The binder covers a mostly helical surface of the manganese transport regulator from Bacillota, where nonpolar side chains lie among charged and polar ones.

Target sequence: MMEKDRFYTFYKYMGKEFNDLSASEEDYIEMIYRLGIENTDGARVNELARILHVKPPSVTKMIKRLADIELVKYRKYGAIILTDEGNIIGELLLKRHELIFIFLKLLIYCDGYEEDKILEETEKIEHTINKETLEGMGELMEFMQVNEDIMDRYIEFKNRCSKN

The starting design is a 72-residue minibinder: MNFYFTEDMNPAQKEFVIQLYELSLRTKRMGNDELMEEVKEISDALQNGTASDSEIFKRILKLYMFVYYDSL

Backbone model:
Amino acid sequence: MMEKDRFYTFYKYMGKEFNDLSASEEDYIEMIYRLGIENTDGARVNELARILHVKPPSVTKMIKRLADIELVKYRKYGAIILTDEGNIIGELLLKRHELIFIFLKLLIYCDGYEEDKILEETEKIEHTINKETLEGMGELMEFMQVNEDIMDRYIEFKNRCSKN
Amino acid sequence: MNFYFTEDMNPAQKEFVIQLYELSLRTKRMGNDELMEEVKEISDALQNGTASDSEIFKRILKLYMFVYYDSL
Repeated sequence: MMEKDRFYTFYKYMGKEFNDLSASEEDYIEMIYRLGIENTDGARVNELARILHVKPPSVTKMIKRLADIELVKYRKYGAIILTDEGNIIGELLLKRHELIFIFLKLLIYCDGYEEDKILEETEKIEHTINKETLEGMGELMEFMQVNEDIMDRYIEFKNRCSKN
Repeated sequence: MNFYFTEDMNPAQKEFVIQLYELSLRTKRMGNDELMEEVKEISDALQNGTASDSEIFKRILKLYMFVYYDSL
């Protein structure tokens, strides 16, 4: 059996979990999730402030909000970790980010694209993209990956436009 | 394996180096030797000039999708 059911299930989860959080709340949860992949001790206020380019009091205020809605909690010595629900949401947010980023790489490849510009557009879109659009992006990427001859023709088509 | 720019790389090729470095970290964290070897093969093709920019891009994009699907 193809991996289609796994892909469909992922997109259903993406649609369910995003309706109640602000863009800023999503950025914090996603970043805490990313840091937790590499370090099980949790994140620090000053570390988050540096990475998210905000001041430490802003981080402290946001962490309190996220703790109030039970998405984060404190560990010993002030470390911040996600709750079980926070981890589910964080993983979904990271996967949403990555799918959009990969999709945009395909769309704008060839014409002097810059990784930072693609990342910037990803971050602008990811907080507002609706469920059906995200599902469609995933389906198209899967279709292109399974049909390499079509992917090759698309890339060749894009390269024809760079003659002048 | 080392990831660096050479003097004769165009801007797209420099971006490929950055992407391959990121992918090497991701595939190492996954513990997936097959994907790590693919990163190495793409890097070698880029450095040796044995594949077109379009082929390098396609392999990098495909690798991102494998990493993405494996993490689901």

Every structure here is computed and every outcome is inferred from those models, with nothing measured. Each candidate is made from the best design so far, called the reference, and compared with it. Substitutions are always in the binder.

## Candidate 1

What happens on changing Tyr69 to Asn in the binder's third helix? The starting design cannot be placed reliably on the target, so the tyrosine has no assignable partners.

The substitution is predicted to be neutral, and the start remains the reference. Placement is still uncertain with the smaller, polar asparagine, so contacts offer no explanation.

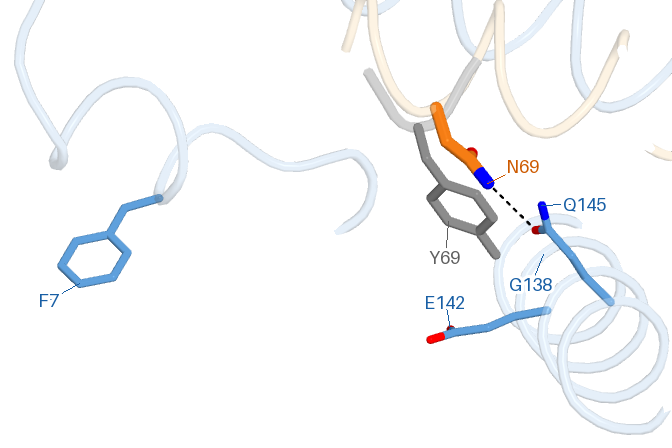
Tyr69 to Asn, with the old side chain gray, the new one orange, and target Phe7, Gly138, Glu142 and Gln145 blue. Each close-up shows one of several predicted models, with close polar atoms joined by dashes; the discussion ignores those that don't recur across predictions.

## Candidate 2

How does the binder fare with Phe57 to Asp and Tyr68 to Leu? Both sit in helix 3, without dependable contacts.

This candidate scores below the reference and is dropped. It too lacks a settled position on the target. Losing aromatic surface may matter, but neither substitution can be singled out.

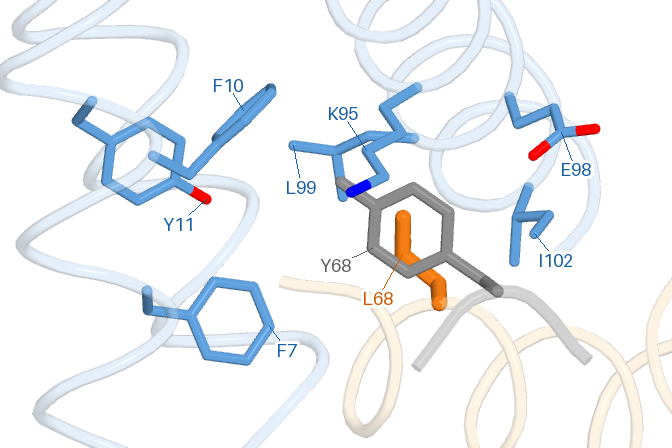
Tyr68 to Leu, with target Phe7, Phe10, Leu99 and Ile102.

## Candidate 3

Does Met65 to Phe make a difference? The partners of this helix 3 methionine are likewise uncertain.

The prediction is essentially unchanged, so methionine stays. Exchanging a flexible nonpolar side chain for a rigid ring leaves the binding geometry unresolved.

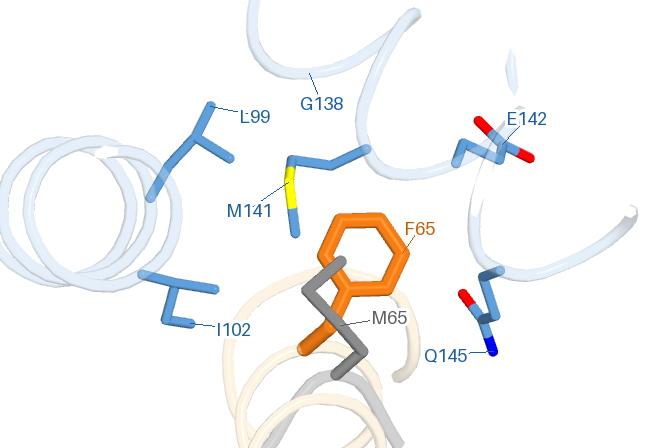
Met65 to Phe, with target Leu99, Ile102, Met141 and Gln145.

## Candidate 4

What comes of Phe57 to Tyr, which adds a hydroxyl to a ring with no established contacts?

It is predicted to be beneficial, and this candidate becomes the reference. The binder now has a credible placement, with Tyr57 resting against target Tyr109 and hydrogen bonding to the backbone of target Lys105. That bond may help locate helix 3.

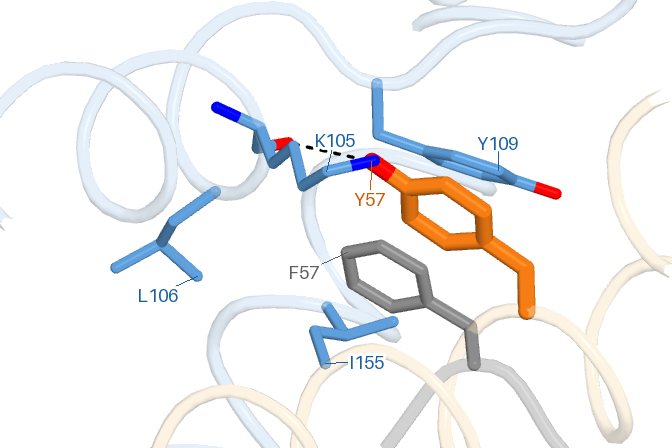
Phe57 to Tyr, with target Lys105, Leu106, Tyr109 and Ile155.

## Candidate 5

What about Tyr57 to Arg together with Tyr68 to Trp? Tyr57 meets target Lys105 and Tyr109. Tyr68 lies against target Lys95, Glu98, Leu99, Ile102 and Met141, and hydrogen bonds to the Lys95 backbone.

The pair scores above the reference, and both are carried forward. Arg57 keeps the Tyr109 contact and trades the backbone bond for a salt bridge to target Asp111. Trp68 retains the bond to Lys95 and reaches target Phe7 and Phe10. Binder Lys58 and Leu61 also engage Tyr109. Charge pairing and broader aromatic packing could each contribute, but their effects are not separated.

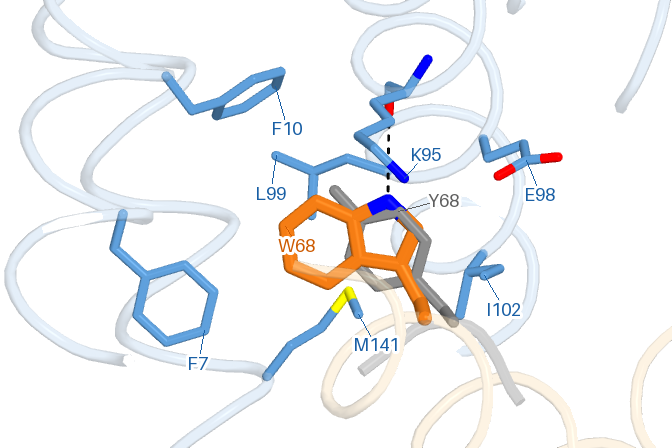
Tyr68 to Trp, with target Phe7, Phe10, Lys95, Leu99 and Ile102.

## Candidate 6

What does Tyr64 to Glu do? This helix 3 tyrosine leans against target Ile102.

The result is expected to be a stronger binder and takes over as the reference. Glu64 still touches Ile102 and adds a salt bridge to target Lys105. Glutamate probably suits this mixed site because its methylene groups cover the isoleucine while its carboxylate meets the lysine.

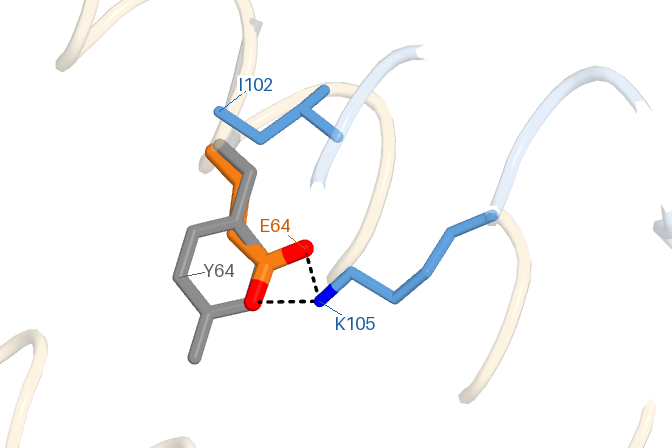
Tyr64 to Glu, with target Ile102 and Lys105.

## Candidate 7

How do Lys58 to Met and Glu64 to Lys play out? In helix 3, Lys58 pairs with target Asp152, touches Ile155 and bonds through its backbone to Tyr109. Glu64 contacts target Ile102 and Lys105.

Together they are predicted to be strongly deleterious, and neither is kept. Met58 loses the salt bridge but holds the other contacts. Lys64 leaves Ile102 and puts a positive charge beside target Lys105. Turning attraction into repulsion is a likely cause, though the loss at position 58 could contribute.

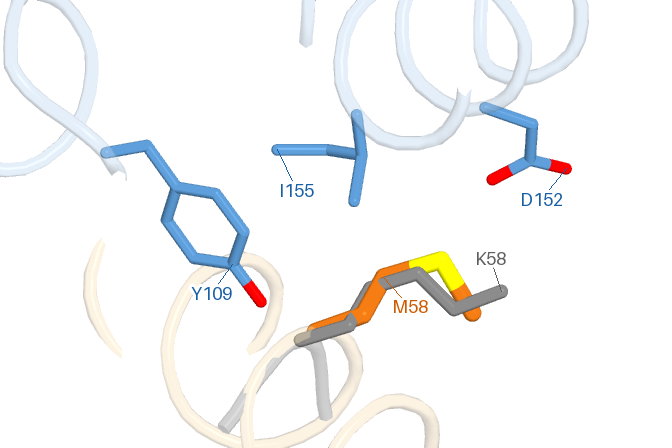
Lys58 to Met, with target Tyr109, Asp152 and Ile155.

## Candidate 8

What follows from Gln19 to Leu and Ser71 to Asn? Gln19, in helix 1, hydrogen bonds to target Glu115. Ser71, at the end of helix 3, bonds to target Lys95 through both backbone and side chain.

A weaker binder is expected, so the reference stands. Leu19 touches Glu115 but has no polar group to offer it, and Asn71 keeps only the backbone bond. Binder Arg57 also loses its salt bridge to target Asp111. These polar losses may jointly explain the decline.

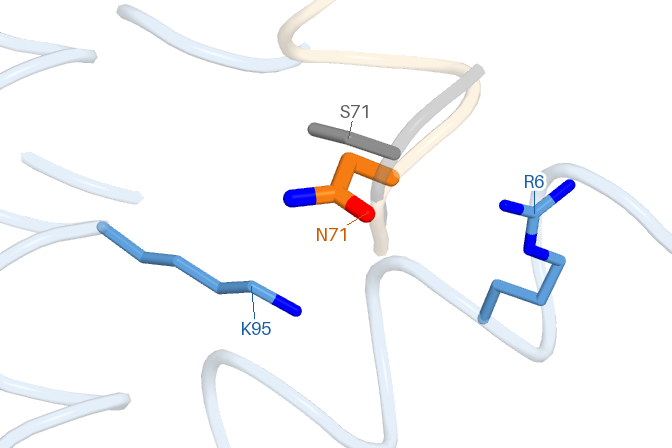
Ser71 to Asn, with target Arg6 and Lys95.

## Candidate 9

What is the effect of Tyr69 to Phe? The tyrosine sits among target Phe7, Met141, Glu142 and Gln145. It hydrogen bonds to the backbone of target Gly138 and Glu142, and through its own backbone to target Arg6.

Removing the hydroxyl is predicted to be beneficial, and Phe69 joins the reference. The ring keeps its packing partners while the hydrogen bonds disappear. Contacts alone do not explain the gain, but those bonds may not have repaid the cost of taking the hydroxyl out of water.

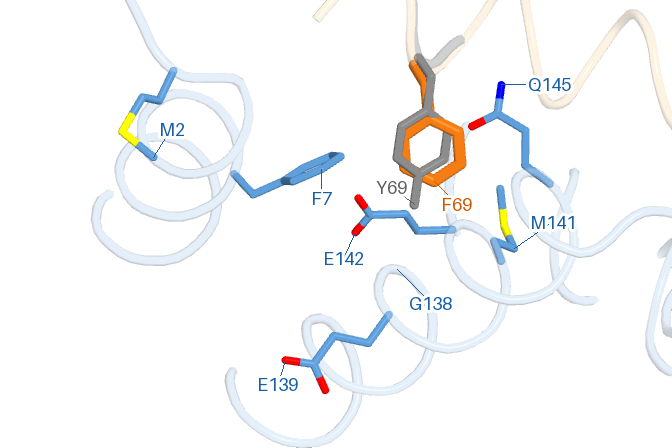
Tyr69 to Phe, with target Phe7, Gly138, Met141, Glu142 and Gln145.

## Candidate 10

How much does Lys58 to Ser matter? The lysine contacts target Tyr109 and Ile155 and forms a salt bridge with Asp152.

This candidate scores about level with the reference, which keeps its lysine. Ser58 preserves the Tyr109 and Ile155 contacts without the bridge, while binder Lys62 picks up one to target Glu148. The Lys58 bridge thus seems dispensable or replaceable, which points toward Glu64 to Lys as the larger problem in candidate 7.

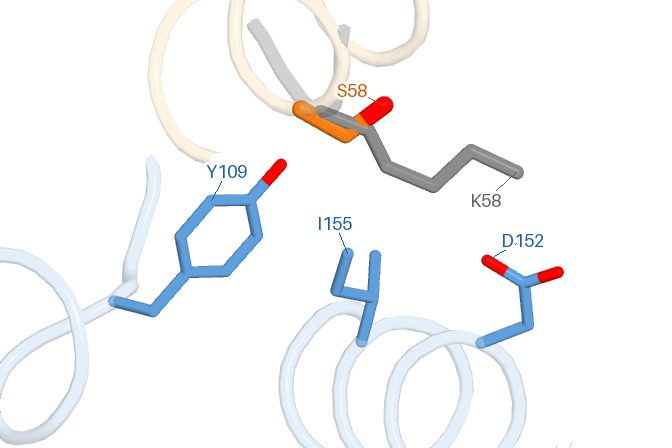
Lys58 to Ser, with target Tyr109, Asp152 and Ile155.

## Candidate 11

How does the interface respond to Leu61 to Arg? This helix 3 leucine nestles among target Lys105, Leu106, Tyr109 and Met151.

The candidate scores far below the reference and is discarded. The binder can no longer be positioned with confidence, so Arg61 has no trustworthy contacts. A long, charged side chain probably fits poorly in this largely nonpolar site next to a lysine.

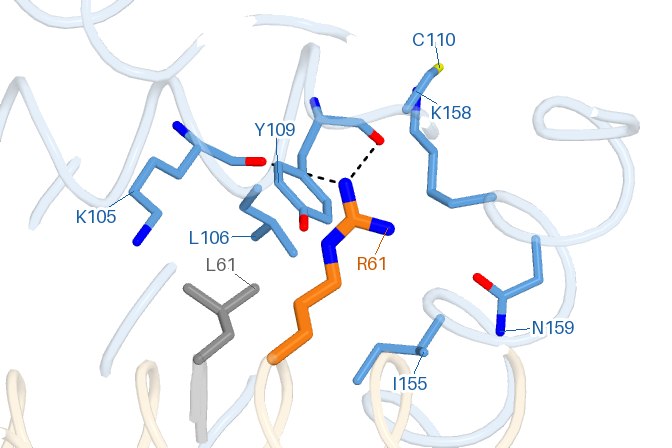
Leu61 to Arg, with target Lys105, Leu106, Tyr109 and Ile155.

## Candidate 12

Where do Lys58 to Trp and Phe69 to Asp lead? Lys58 meets target Tyr109, Asp152 and Ile155, while Phe69 lies against target Phe7, Met141, Glu142 and Gln145.

They give what is expected to be a much weaker binder, and both are set aside. Trp58 spreads over target Met151, Ile155 and Lys158 and hydrogen bonds to Asn159. Asp69 forms salt bridges with target Arg6 and Lys95, but the ring's packing is gone. That loss plausibly outweighs the new charge pairs, although the bulky tryptophan may also disturb the fit.

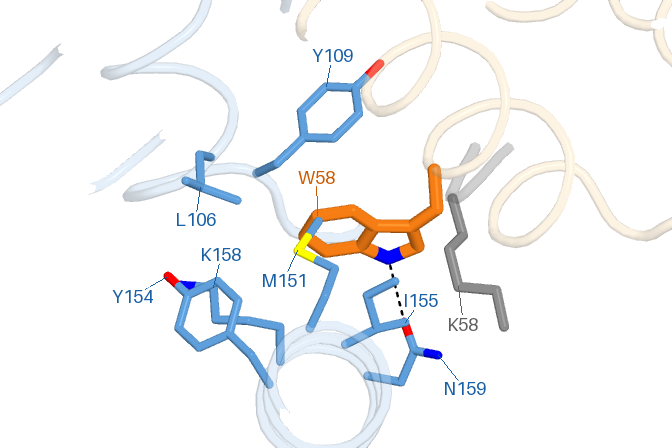
Lys58 to Trp, with target Met151, Ile155, Lys158 and Asn159.

## Candidate 13

What changes with Glu15 to Ser and Trp68 to Tyr? Glu15, in helix 1, touches the similarly charged target Glu115. Trp68 contacts target Phe10, Glu98, Leu99 and Ile102 and bonds to the Lys95 backbone.

The combination is predicted to be neutral and is not adopted. Ser15 replaces the like-charge contact with a hydrogen bond. Tyr68 keeps the backbone bond and most of the packing but misses Phe10. A gain may offset a loss, or both effects may be small.

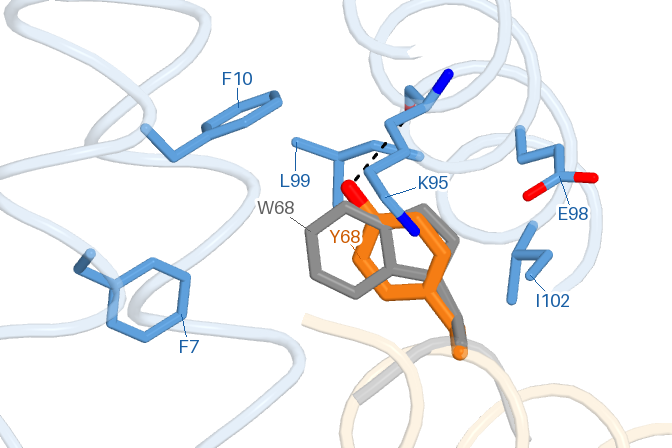
Trp68 to Tyr, with target Phe10, Lys95, Glu98, Leu99 and Ile102.

## Candidate 14

How do Arg26 to Lys and Phe66 to Lys compare with the reference? Arg26, in helix 1, forms a salt bridge with target Glu98, and Phe66, in helix 3, only grazes target Gln145.

This candidate scores above the reference and replaces it. Lys26 maintains the bridge, and Lys66 makes fuller contact with Gln145. Lysine may suit that polar edge better than a little-used aromatic ring, but neither substitution is tested alone.

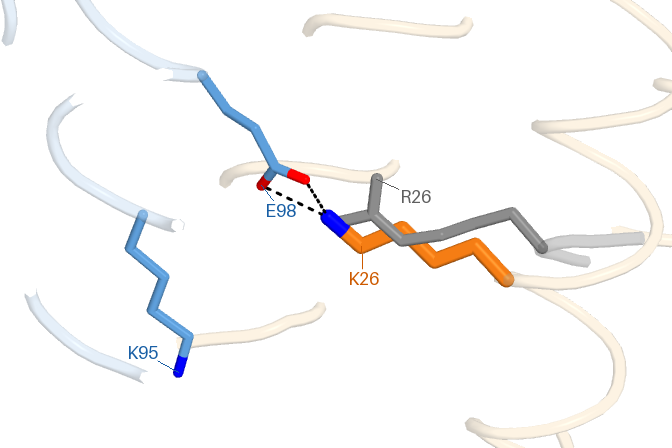
Arg26 to Lys, with target Lys95 and Glu98.

## Candidate 15

What does the charge reversal Arg57 to Asp bring? The arginine lies along target Tyr109 and Asp111, forming a salt bridge with the latter.

It is predicted to be deleterious, so arginine stays. Asp57 still touches Tyr109 but loses Asp111, and binder Leu61 slips away from target Lys105. A negative charge probably sits poorly near the aspartate of this target loop.

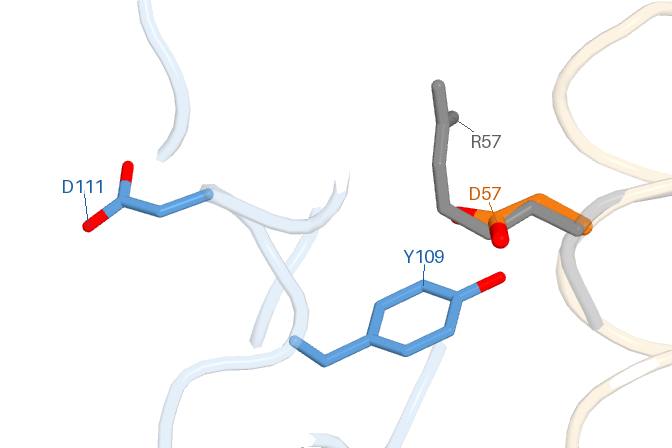
Arg57 to Asp, with target Tyr109 and Asp111.

## Candidate 16

What if Gln19 to His is combined with Ser71 to Tyr? Gln19 hydrogen bonds to target Glu115, and the Ser71 backbone to target Lys95.

The design scores below the reference and goes no further. His19 still bonds to Glu115, whereas Tyr71 loses the backbone bond and merely brushes target Tyr33 and Lys95. Binder Arg29 also loses contact with target Ile37. A large ring at the helix end may shift the binder, though the histidine could share responsibility.

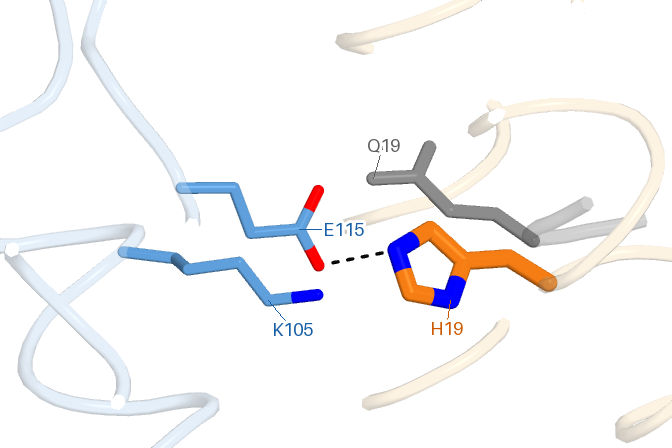
Gln19 to His, with target Lys105 and Glu115.

## Candidate 17

Do Glu15 to Asp and Lys62 to His shift the balance? Glu15 sits against target Glu115. Lys62, in helix 3, touches target Met151 and pairs with Asp152.

Predicted binding is about the same, and the reference is retained. Asp15 has no consistent partner. His62 gives up the salt bridge but contacts target Gln145, Glu148 and Met151, bonding to the Gln145 backbone. These contacts, or reduced repulsion at position 15, may make up for the bridge.

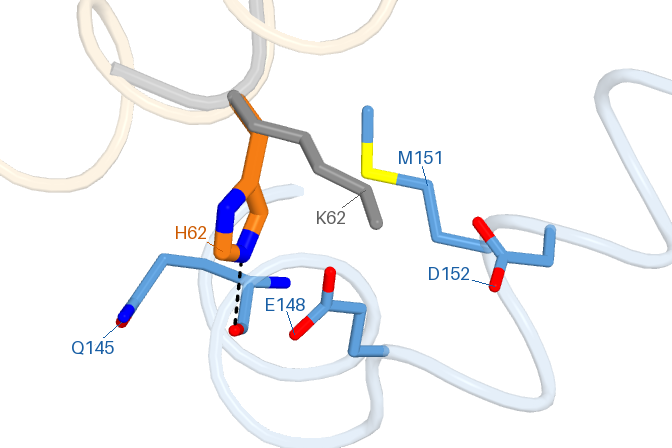
Lys62 to His, with target Gln145, Glu148, Met151 and Asp152.

## Candidate 18

What results from Arg57 to Asn with Lys62 to Arg? Arg57 engages target Tyr109 and Asp111, and Lys62 engages target Met151 and Asp152.

The pair is predicted to be neutral, leaving the reference in place. Asn57 makes only glancing contact, but binder Ser54 now hydrogen bonds to Asp111. Arg62 stays against Met151 and pairs with target Glu148 instead of Asp152. These alternative contacts may compensate for those lost.

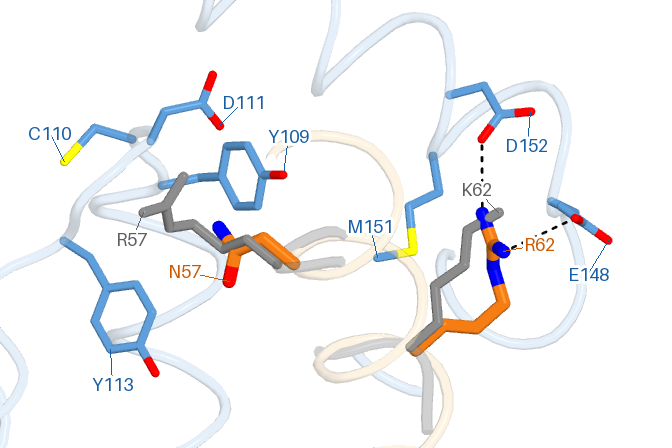
Lys62 to Arg and Arg57 to Asn, with target Tyr109, Asp111, Glu148, Met151 and Asp152.

## The resulting design

Which design ranks highest? Candidate 14 does, scoring far above the start with a confidently modelled interface. Relative to the start, it carries Arg26 to Lys, Phe57 to Arg, Tyr64 to Glu, Phe66 to Lys, Tyr68 to Trp and Tyr69 to Phe.

Its sequence: MNFYFTEDMNPAQKEFVIQLYELSLKTKRMGNDELMEEVKEISDALQNGTASDSEIRKRILKLEMKVWFDSL

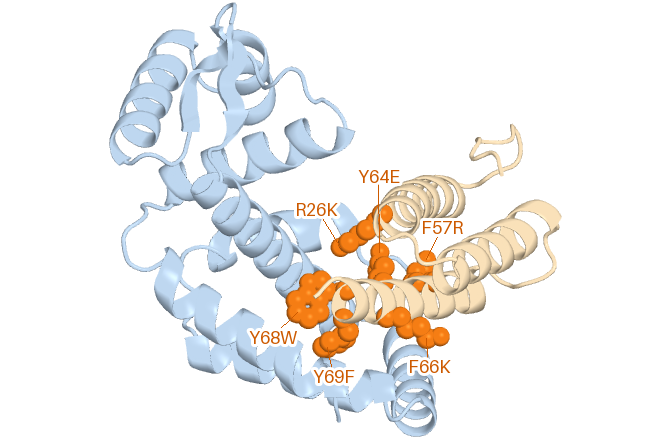
The whole final complex, with the target pale blue, the binder pale orange and side chains that differ from the start as orange spheres.

## What the target wants

Which features do the predictions favor? They favor a nonpolar face on binder helix 3. Leu61 lies against target Leu106, Tyr109 and Met151, and Met65 against target Met141, Met144 and Met151. An aromatic residue at binder position 68 covers target Leu99 and Ile102, and phenylalanine at 69 meets target Phe7 and Met141.

Around this core they favor complementary polar groups: glutamate at 64 for target Lys105, arginine at 57 for target Asp111, and a positive residue at 26 for target Glu98. A hydrogen-bonding glutamine at 19 and a small serine at 71 look worth keeping, although they are only varied together. Binder positions 15, 58 and 62 appear more tolerant.

The predictions argue against arginine at 61 and aspartate at 57. With less certainty, because the evidence comes from paired substitutions, they also disfavor a positive charge at 64 and an acid in place of the ring at 69, even one that makes new salt bridges.